# A nanobody at the surface of a HotDog domain

Picture a glutamate sitting just where a loop runs into a helix, offering a partner both a negative charge and a short nonpolar stem. It belongs to our target, a HotDog ACOT-type domain-containing protein from Aerococcus.

Here is the target: MKKEAIVMKHCKETRVVQTHRIMPQETNSFGNMFGGQLLSLVDNSASVSASRMSRTVVMTAAMDKMNFLAPLPENDSVCVESFVSGVGKKSCEVFVKVLGEHLATGERYIAATSFMTFVAITDDPDFRMPEIVADSEEEAMICSGYDQRRQERLSQRQADQALHEKLTKQVFWLDEDYYKSGN

And here is our starting binder, a nanobody of 123 residues: QVQLQESGGGLVQAGGSLRLSCTTSSFTILYVAMSWFRQAPGEEREFVGAIIGLDGITDYADSVKGRFTISRDNAKNTFYLQMNSLKTEDTAVYYCAASPRAGRYRSGELVYWGQGTQVTVSS

Modelled complex:
């Protein structure tokens, strides 16, 4: 049986770069960017990368842990870079690198990294993500780890499923039994 | 569109040598797994060997170990198969193939294929 050729896209076709100056209202009491603000920028950038890959509506399926490597203080800039680093049939993984820059000196630093997983939302039963190929050593290094990271996500999802099935939908302020002892 | 172009096939006497080449402008071969396969008339496609990613690890089918050598020239973006001590049973169409996915070079899940080049080994 002859297989149809699979479309290829390069990491650079999915790359998003988003830069902005950190303003006081975006910071906590220590003068550093709120984690929630950063996560919003990360999800926004990564979803565009995923959309460029699939050319469909996408949905965030997972976020791996975010590695916070350095604070992002007020008056620095934050640059969020993302590109697709791996694909399944209807899913893709997006790598996100967050760079800070001290604007007065021009010194740059890696502030955070993360991997996000998106699923294509489509009615086409034959839909398949294109293959992804790297164009640089950094892209190749990141892409080469995809199979291992995917396997770890699947294993963790299985372990988490058992926990999720045991969680109650009861709310402690409405259900008299929430804190009852079994005896 | 992805295009892999083989060259260097031909007719050679048993005990002789040939060097096959595979080129592409579609991607950087350093960053992918590149493989050679072959298919003799009436037979299934057979793995010959591969070179994998940045570290350049090679793997060979047992039938060609010690006789065939895989290499690449990253400056020319060219992937090679050096075939020495050729035997009549090496007669086949030889295909260059590529996979962007690590570890996907033996299973027939290679994504991109060349059109093939004929190697004929006469006795």
């Amino acid at each position: 049986m002859k297989k149809e050729a699979i479309v290829m896209k390069h990491c650079k076709e999915t790359r998003v770069v988003q830069t902005h100056r950190i303003m006081p209202q975006e910071t906590n009491s220590f003068g550093n960017m709120f984690g929630g603000q950063l996560l919003s920028l990360v999800d926004n950038s990564a979803s565009v990368s995923a959309s460029r890959m699939s050319r469909t509506v996408v949905m965030t399926a997972a976020m791996d842990k975010m590695n916070f490597l350095a604070p992002l203080p007020e008056n620095d800039s934050v640059c969020v870079e993302s590109f697709v680093s791996g694909v399944g049939k209807k899913s893709c993984e997006v790598f996100v690198k967050v760079l800070g820059e001290h604007l007065a000196t021009g010194e740059r630093y890696i502030a955070a990294t993360s991997f996000m997983t998106f699923v294509a939302i489509t009615d086409d039963p034959d839909f398949r993500m294109p293959e992804i190929v790297a164009d640089s050593e950094e892209e190749a290094m990141i892409c080469s780890g995809y199979d291992q990271r995917r396997q770890e996500r699947l294993s963790q999802r299985q372990a988490d499923q058992a926990l999720h099935e045991k969680l109650t939908k009861q709310v402690f302020w409405l259900d008299e039994d929430y804190y009852k002892s079994g005896n | 569109q992805v295009q892999l172009q083989e060259s260097g096939g031909g007719l050679v006497q048993a005990g002789g040598s040939l060097r096959l080449s595979c080129t592409t402008s579609s991607f950087t071969i350093l960053y992918v797994a590149m493989s050679w396969f072959r298919q003799a008339p009436g037979e299934e496609r057979e793995f010959v060997g591969a070179i994998i990613g940045l570290d350049g690890i090679t793997d060979y089918a047992d039938s060609v170990k010690g006789r065939f050598t895989i290499s690449r020239d990253n400056a020319k973006n060219t992937f090679y198969l050096q075939m020495n001590s050729l035997k009549t049973e090496d007669t086949a169409v030889y295909y260059c193939a590529a996979s962007p996915r690590a570890g996907r070079y033996r299973s027939g899940e290679l994504v991109y294929w060349g059109q093939g080049t004929q190697v004929t080994v006469s006795s």

Every structure we discuss is computed, and the effect of each swap is inferred from those predictions, with nothing measured. Each candidate is built from the best design so far, which we call the parent, and is compared with it. Swaps are always in the binder, whose binding loops are CDR1, CDR2 and CDR3. Numbering runs sequentially along each chain and follows no antibody scheme.

## CDR3 at the helix, CDR1 at the strand

Swap in A102I and the nanobody ends up a stronger predicted binder. The starting design cannot be placed on the target with any confidence, whereas this one settles with I102, in CDR3, against the target's helical S144. Isoleucine's larger side chain plausibly reaches a surface that alanine cannot. This candidate becomes the parent.

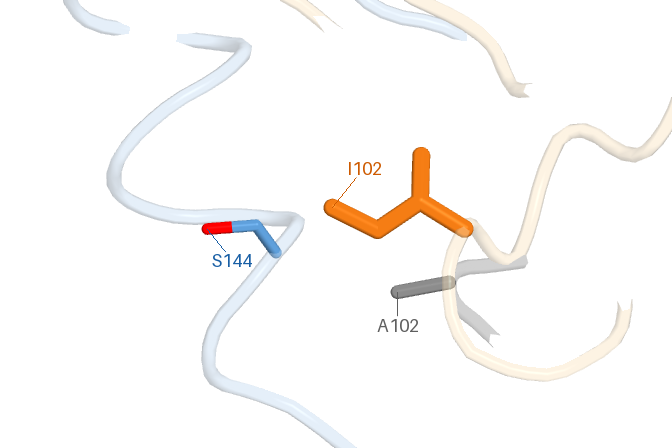
A102I is shown beside target S144, with the old side chain in gray, the new one in orange and the target in blue. In every panel, a dashed line is a polar contact in that particular model; the text goes by what most predictions agree on, which may be fewer bonds.

Relative to the parent, S26G is predicted to make a far poorer binder. In CDR1, S26 makes a backbone hydrogen bond to H10 on a target strand, and with glycine the whole placement becomes uncertain. Glycine has the same backbone groups, so the cost may come from its extra flexibility loosening the loop. We keep the parent.

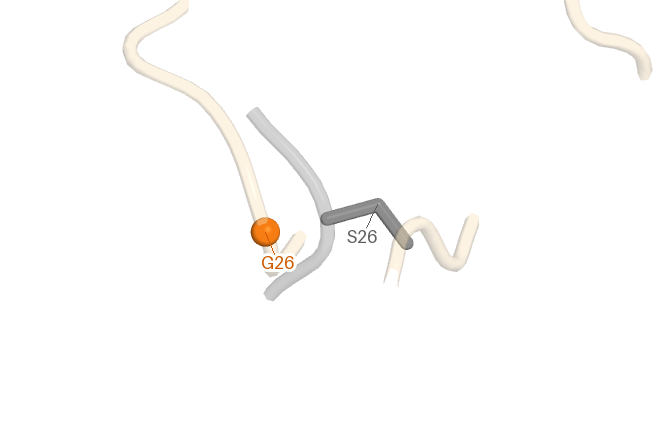
Here is S26G, with no target residue near enough to be drawn.

Next to the parent, the I102V+L110G candidate is expected to bind far worse. Both swaps trim CDR3, where I102 rests on target S144 and L110 grazes target R128 and E131. No reliable binding arrangement survives. Lost nonpolar bulk is a reasonable explanation, though we cannot divide the blame between the swaps.

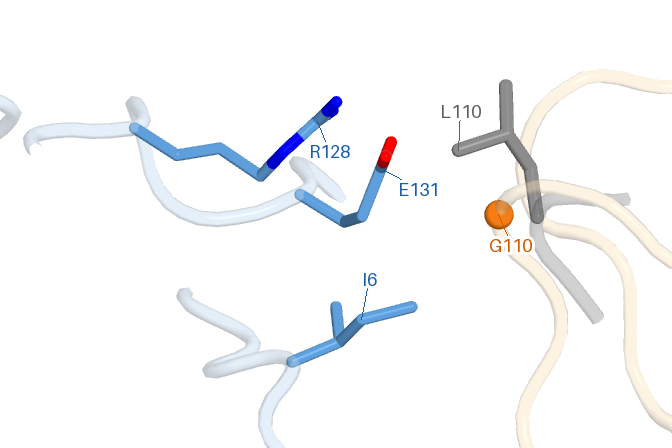
L110G appears with target I6, R128 and E131.

## Along the helices

L54D+R101W versus the parent: far weaker, by prediction. In the parent, L54 of CDR2 lies against target E137 and A140. R101 of CDR3 hydrogen bonds to the backbone of target V87, leans on Y146 and forms a salt bridge with D147. The candidate has no dependable placement. Aspartate may repel E137, and bulky tryptophan cannot make the salt bridge, so either swap could be responsible.

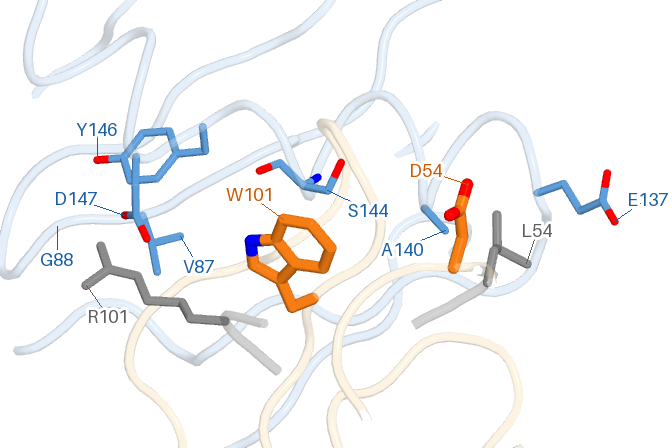
L54D+R101W is laid onto the parent's pose, among target residues including V87, E137, A140, Y146 and D147.

As for I102L, the modelled binder does about as well as before. Leucine only brushes target S144, while the binder's neighbouring R101 leaves target Y146 and D147 for a salt bridge with E131. Those gains and losses may offset each other. With no advantage to leucine, isoleucine stays.

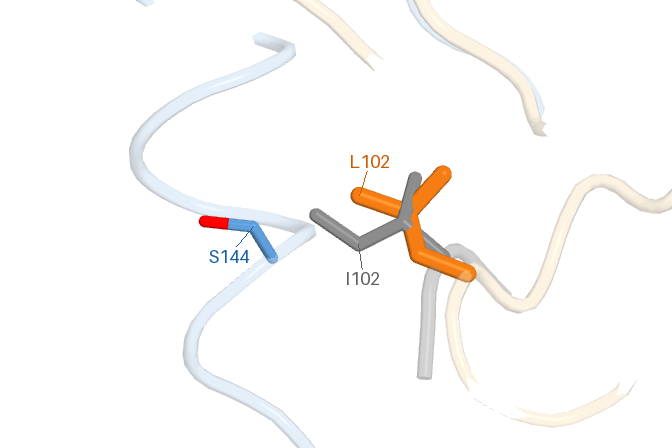
I102L is seen next to target S144.

In silico, L54I should leave affinity for the target essentially unchanged. Isoleucine keeps the contact with target E137 and gives up the one with A140. Apparently this CDR2 position tolerates a differently branched hydrophobic side chain of the same size. The parent keeps its leucine.

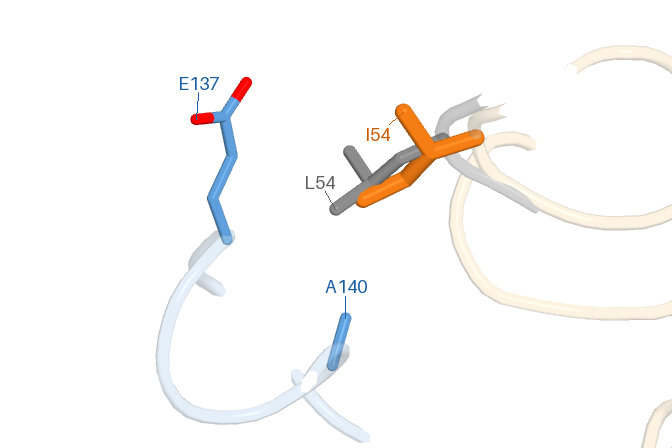
L54I is drawn with target E137 and A140.

## The loops and strands beside the helices

Swap in Y31L+V32F and predicted binding ends up far weaker. In CDR1, Y31 spreads across target A134, D135, S136, E137 and A140, the junction where we began, while V32 lightly touches target V133. The candidate finds no convincing position. Leucine lacks tyrosine's broad ring and hydroxyl, and phenylalanine may crowd its surroundings, but the two effects are entangled.

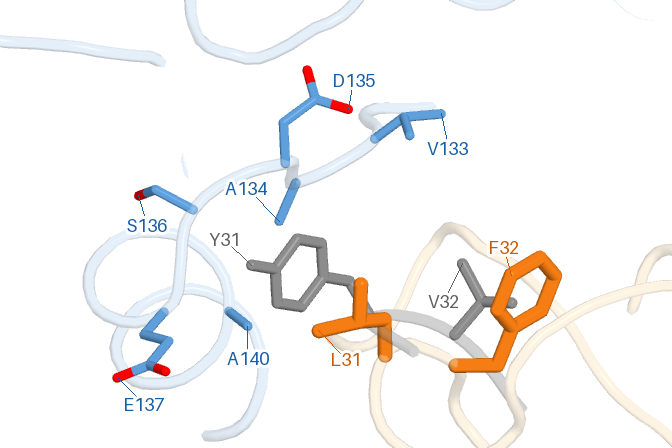
Y31L+V32F is shown along target V133 through E137, with A140.

Relative to the parent, I102L+Y112R makes a far poorer binder in the model. The parent's Y112, in CDR3, hydrogen bonds to the backbone of target I6 and nestles against I6, M8 and E131. The candidate cannot be docked reliably. Since I102L alone changes little, suspicion falls on Y112R, which would bring a charge up against the nonpolar I6 and M8.

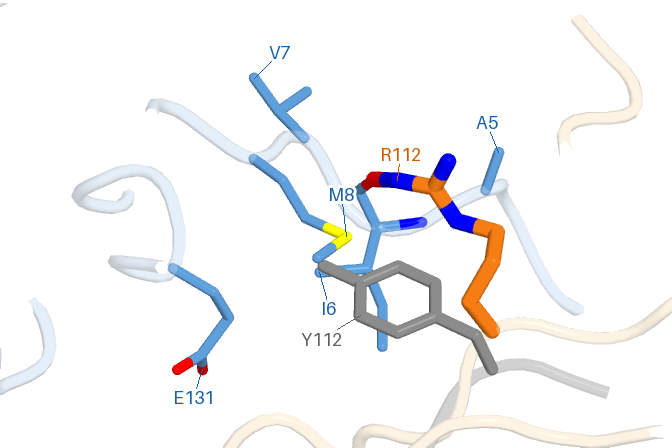
Y112R appears beside target A5 through M8 and E131.

## CDR3 and its acidic surroundings

Next to the parent, the R104Y candidate is predicted to bind far worse. R104 has no consistent contact with the target, yet replacing it leaves the complex poorly defined. The contacts do not explain this result. Perhaps arginine supports the shape of CDR3, or its charge suits the nearby target D147.

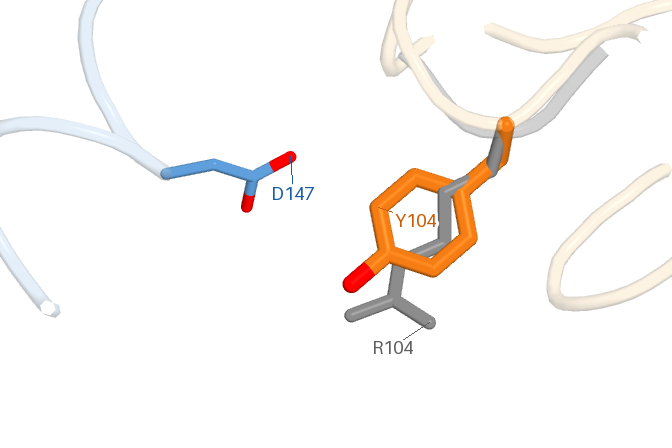
R104Y is drawn with target D147.

R104Y+L110D versus the parent: far weaker computed binding. On top of the previous swap, this one puts an acid where leucine skims target R128 and E131, and again no trustworthy placement emerges. R104Y is already so costly alone that we learn little about the aspartate here.

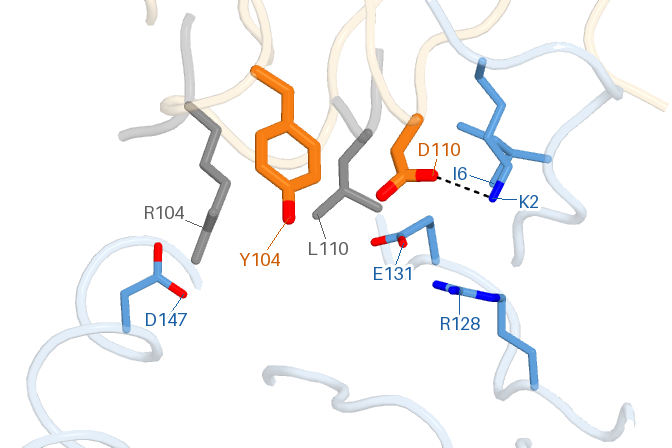
R104Y+L110D is shown with target K2, I6, R128, E131 and D147.

As for Y31D+R101Y, the nanobody is expected to end up binding far worse. An acid replaces the ring lying over target D135 and E137, and the arginine paired with target D147 disappears. The model no longer settles on a complex. Both swaps make the binder more negative against an acidic surface, a plausible cause that we cannot assign to either alone.

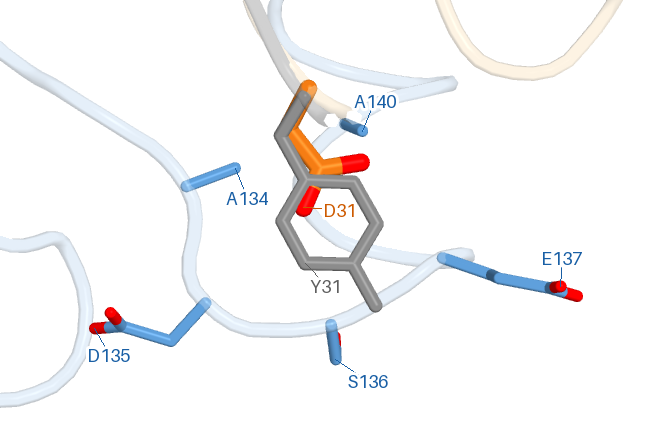
Y31D is laid onto the parent's pose, beside target A134 through E137 and A140.

## Around the target's M8 and E131

In silico, F27M should lower affinity for the target. In CDR1, F27 sits against target M8, whereas methionine makes only glancing contact with M8, H10 and V133. A flat, rigid ring probably covers that strand better. The binder's R101 also trades target Y146 and D147 for E131, but the same trade accompanies I102L at no evident cost.

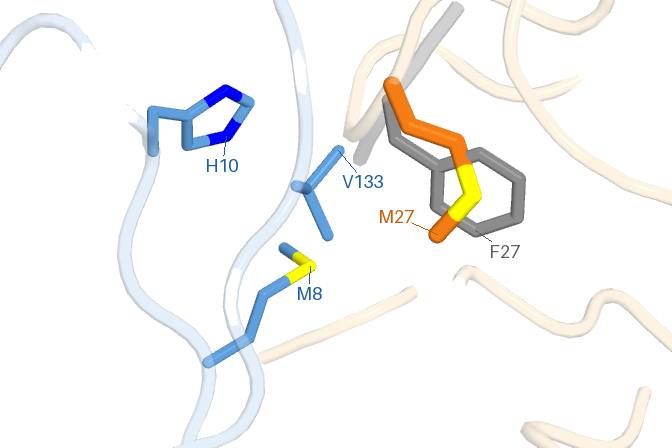
F27M appears among target M8, H10 and V133.

Swap in L110D alone and we get a far weaker predicted binder. Leucine's contact with target R128 and E131 is slight, yet with aspartate the binder has no secure position. Repulsion from E131, or lost hydrophobic support for CDR3, could explain it. So each half of R104Y+L110D is damaging separately, and our parent still carries only A102I.

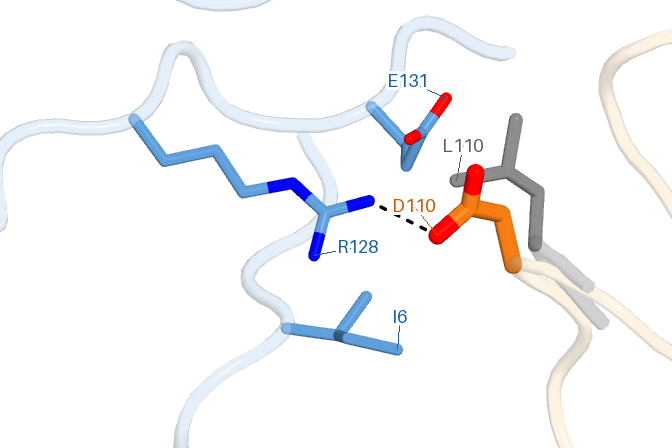
L110D is seen with target I6, R128 and E131.

## Around the target's D147 and E137

Relative to the parent, R101N+G103S is predicted to make a better binder. Asparagine gives up arginine's contacts with target V87 and Y146, and holds D147 by a hydrogen bond in place of the salt bridge. S103 rests against D147, where glycine has no lasting contact, and the binder's R104 now supplies the salt bridge. CDR3 seems to profit from gathering around one carboxylate, though neither swap is tested alone. Both go into the new parent.

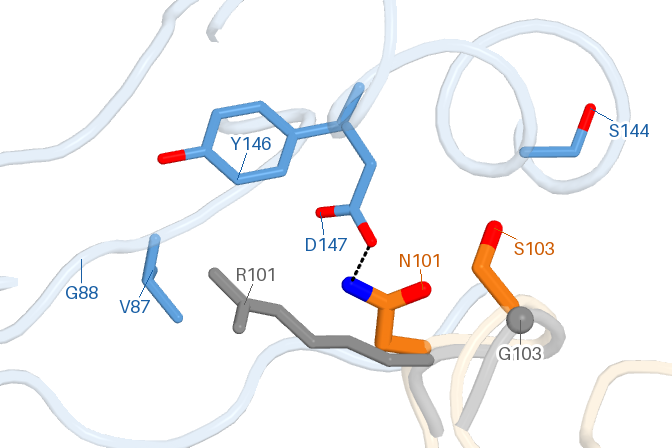
R101N+G103S is shown with target V87, G88, S144, Y146 and D147.

Next to this parent, the S26T+L54K candidate binds far worse in the calculation. With no credible placement, we can count on neither the backbone bond from S26 to target H10 nor the contacts of position 54 with target E137 and A140. Lysine might look attractive beside a glutamate, but the position may prefer a hydrophobic residue, or threonine's branch may disturb CDR1. Neither swap is kept.

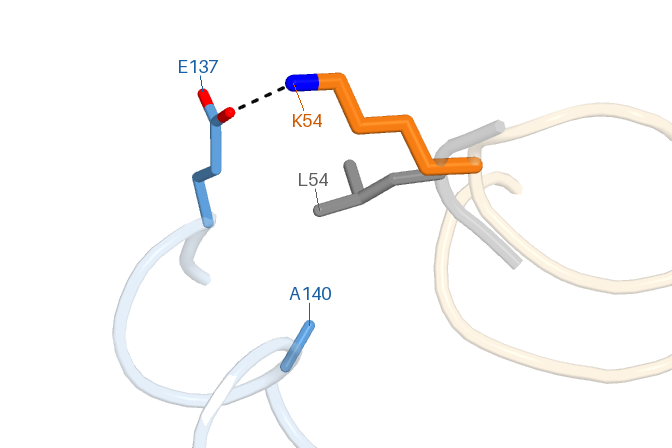
L54K is drawn beside target E137 and A140.

L30R+Y112V versus the parent: stronger, by prediction. In CDR1, L30 has no regular partner, while arginine forms a salt bridge with target E137. In CDR3, valine rests on target I6, giving up tyrosine's hydrogen bond to that residue's backbone and its contacts with M8 and E131.

The neighbours adjust too. Y31 gains a hydrogen bond to the backbone of target E137, L54 reaches target M141, and P100 meets target I6. Meanwhile, V111 leaves target I6 and E131, and R104 loses its bridge to target D147. The new charge pair is an appealing explanation, but the credit belongs to the swaps jointly, and we carry both forward.

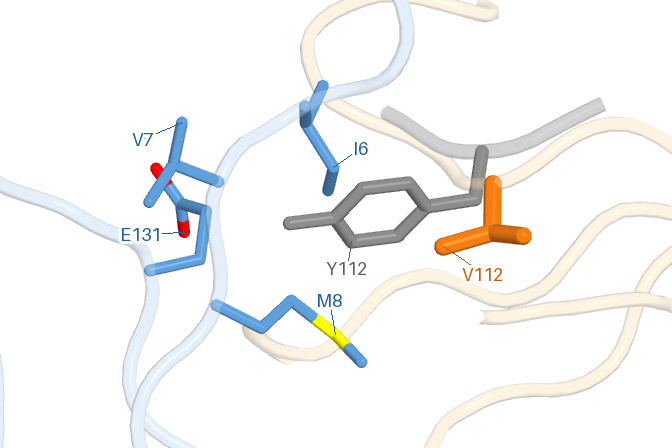
Y112V appears with target I6, V7, M8 and E131.

## From the strand into the loop

As for V32A+I52G, the modelled nanobody ends up binding far worse. Alanine loses valine's faint touch on target V133, and position 52, in CDR2, has no stable target contact before or after. Yet the binder shifts. T28, Y31 and N101 gain hydrogen bonds to target D135, E137 and E131, respectively, while Y31, L54 and P100 lose contact with target A134, M141 and I6. Perhaps the trimmed side chains normally brace the loops. Notice that new hydrogen bonds do not guarantee a better design.

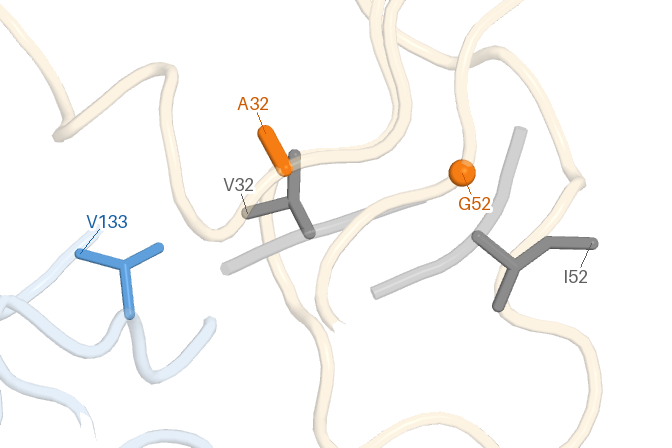
V32A+I52G is shown with target V133.

In silico, Y31H+L110Y should lower affinity for the target. Histidine hydrogen bonds to target E137 and the backbone of A134, and keeps most of tyrosine's footprint, but no longer lies against E137. Y110 retains leucine's contact with target R128 and adds a hydrogen bond. The smaller ring at 31 may cover the junction less well, or position 110 may prefer leucine. The parent stays.

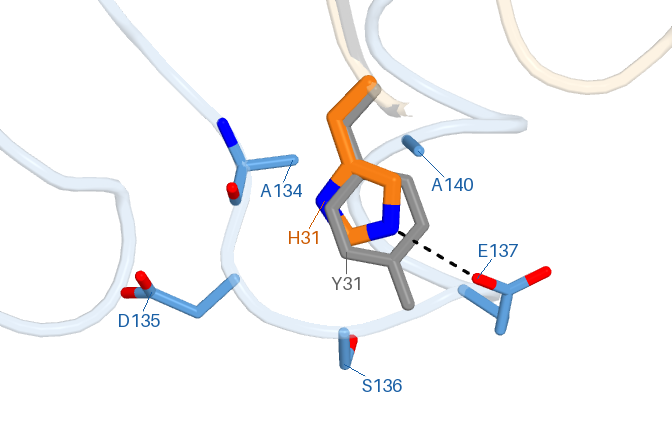
Y31H is seen against target A134 through E137 and A140.

## The whole interface

The best design of the series carries L30R+R101N+A102I+G103S+Y112V. It is predicted to bind far better than the start, through a confidently modelled interface.

Its sequence is: QVQLQESGGGLVQAGGSLRLSCTTSSFTIRYVAMSWFRQAPGEEREFVGAIIGLDGITDYADSVKGRFTISRDNAKNTFYLQMNSLKTEDTAVYYCAASPNISRYRSGELVVWGQGTQVTVSS

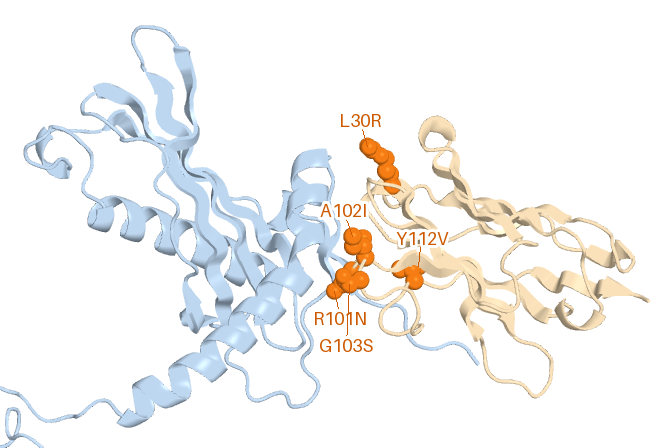
The whole final complex has the target in pale blue, the binder in pale orange and the side chains that differ from the start as orange spheres.

So what does this target want? Around its E137, the predictions favor a tyrosine at binder position 31 to cover the junction of loop and helix, an arginine at 30 to meet the charge, and leucine or isoleucine at 54. Further along, they favor isoleucine or leucine at 102 against target S144, with the small polar N101 and S103 hydrogen bonding to target D147. Around target I6 and M8, they favor nonpolar surface, supplied by the binder's V2, F27, P100 and V112. Bear in mind that the preferences at 30, 31, 101, 103 and 112 rest on paired swaps, and that V2 and P100 are never varied.

The predictions also favor keeping the binder's S26, along with R104 and L110, which end up paired with target E131 and resting on target R128, respectively. They argue against adding acids opposite this already acidic surface, against putting charges at 54 or 112, and against shrinking V32 and I52 together, however little those side chains touch the target.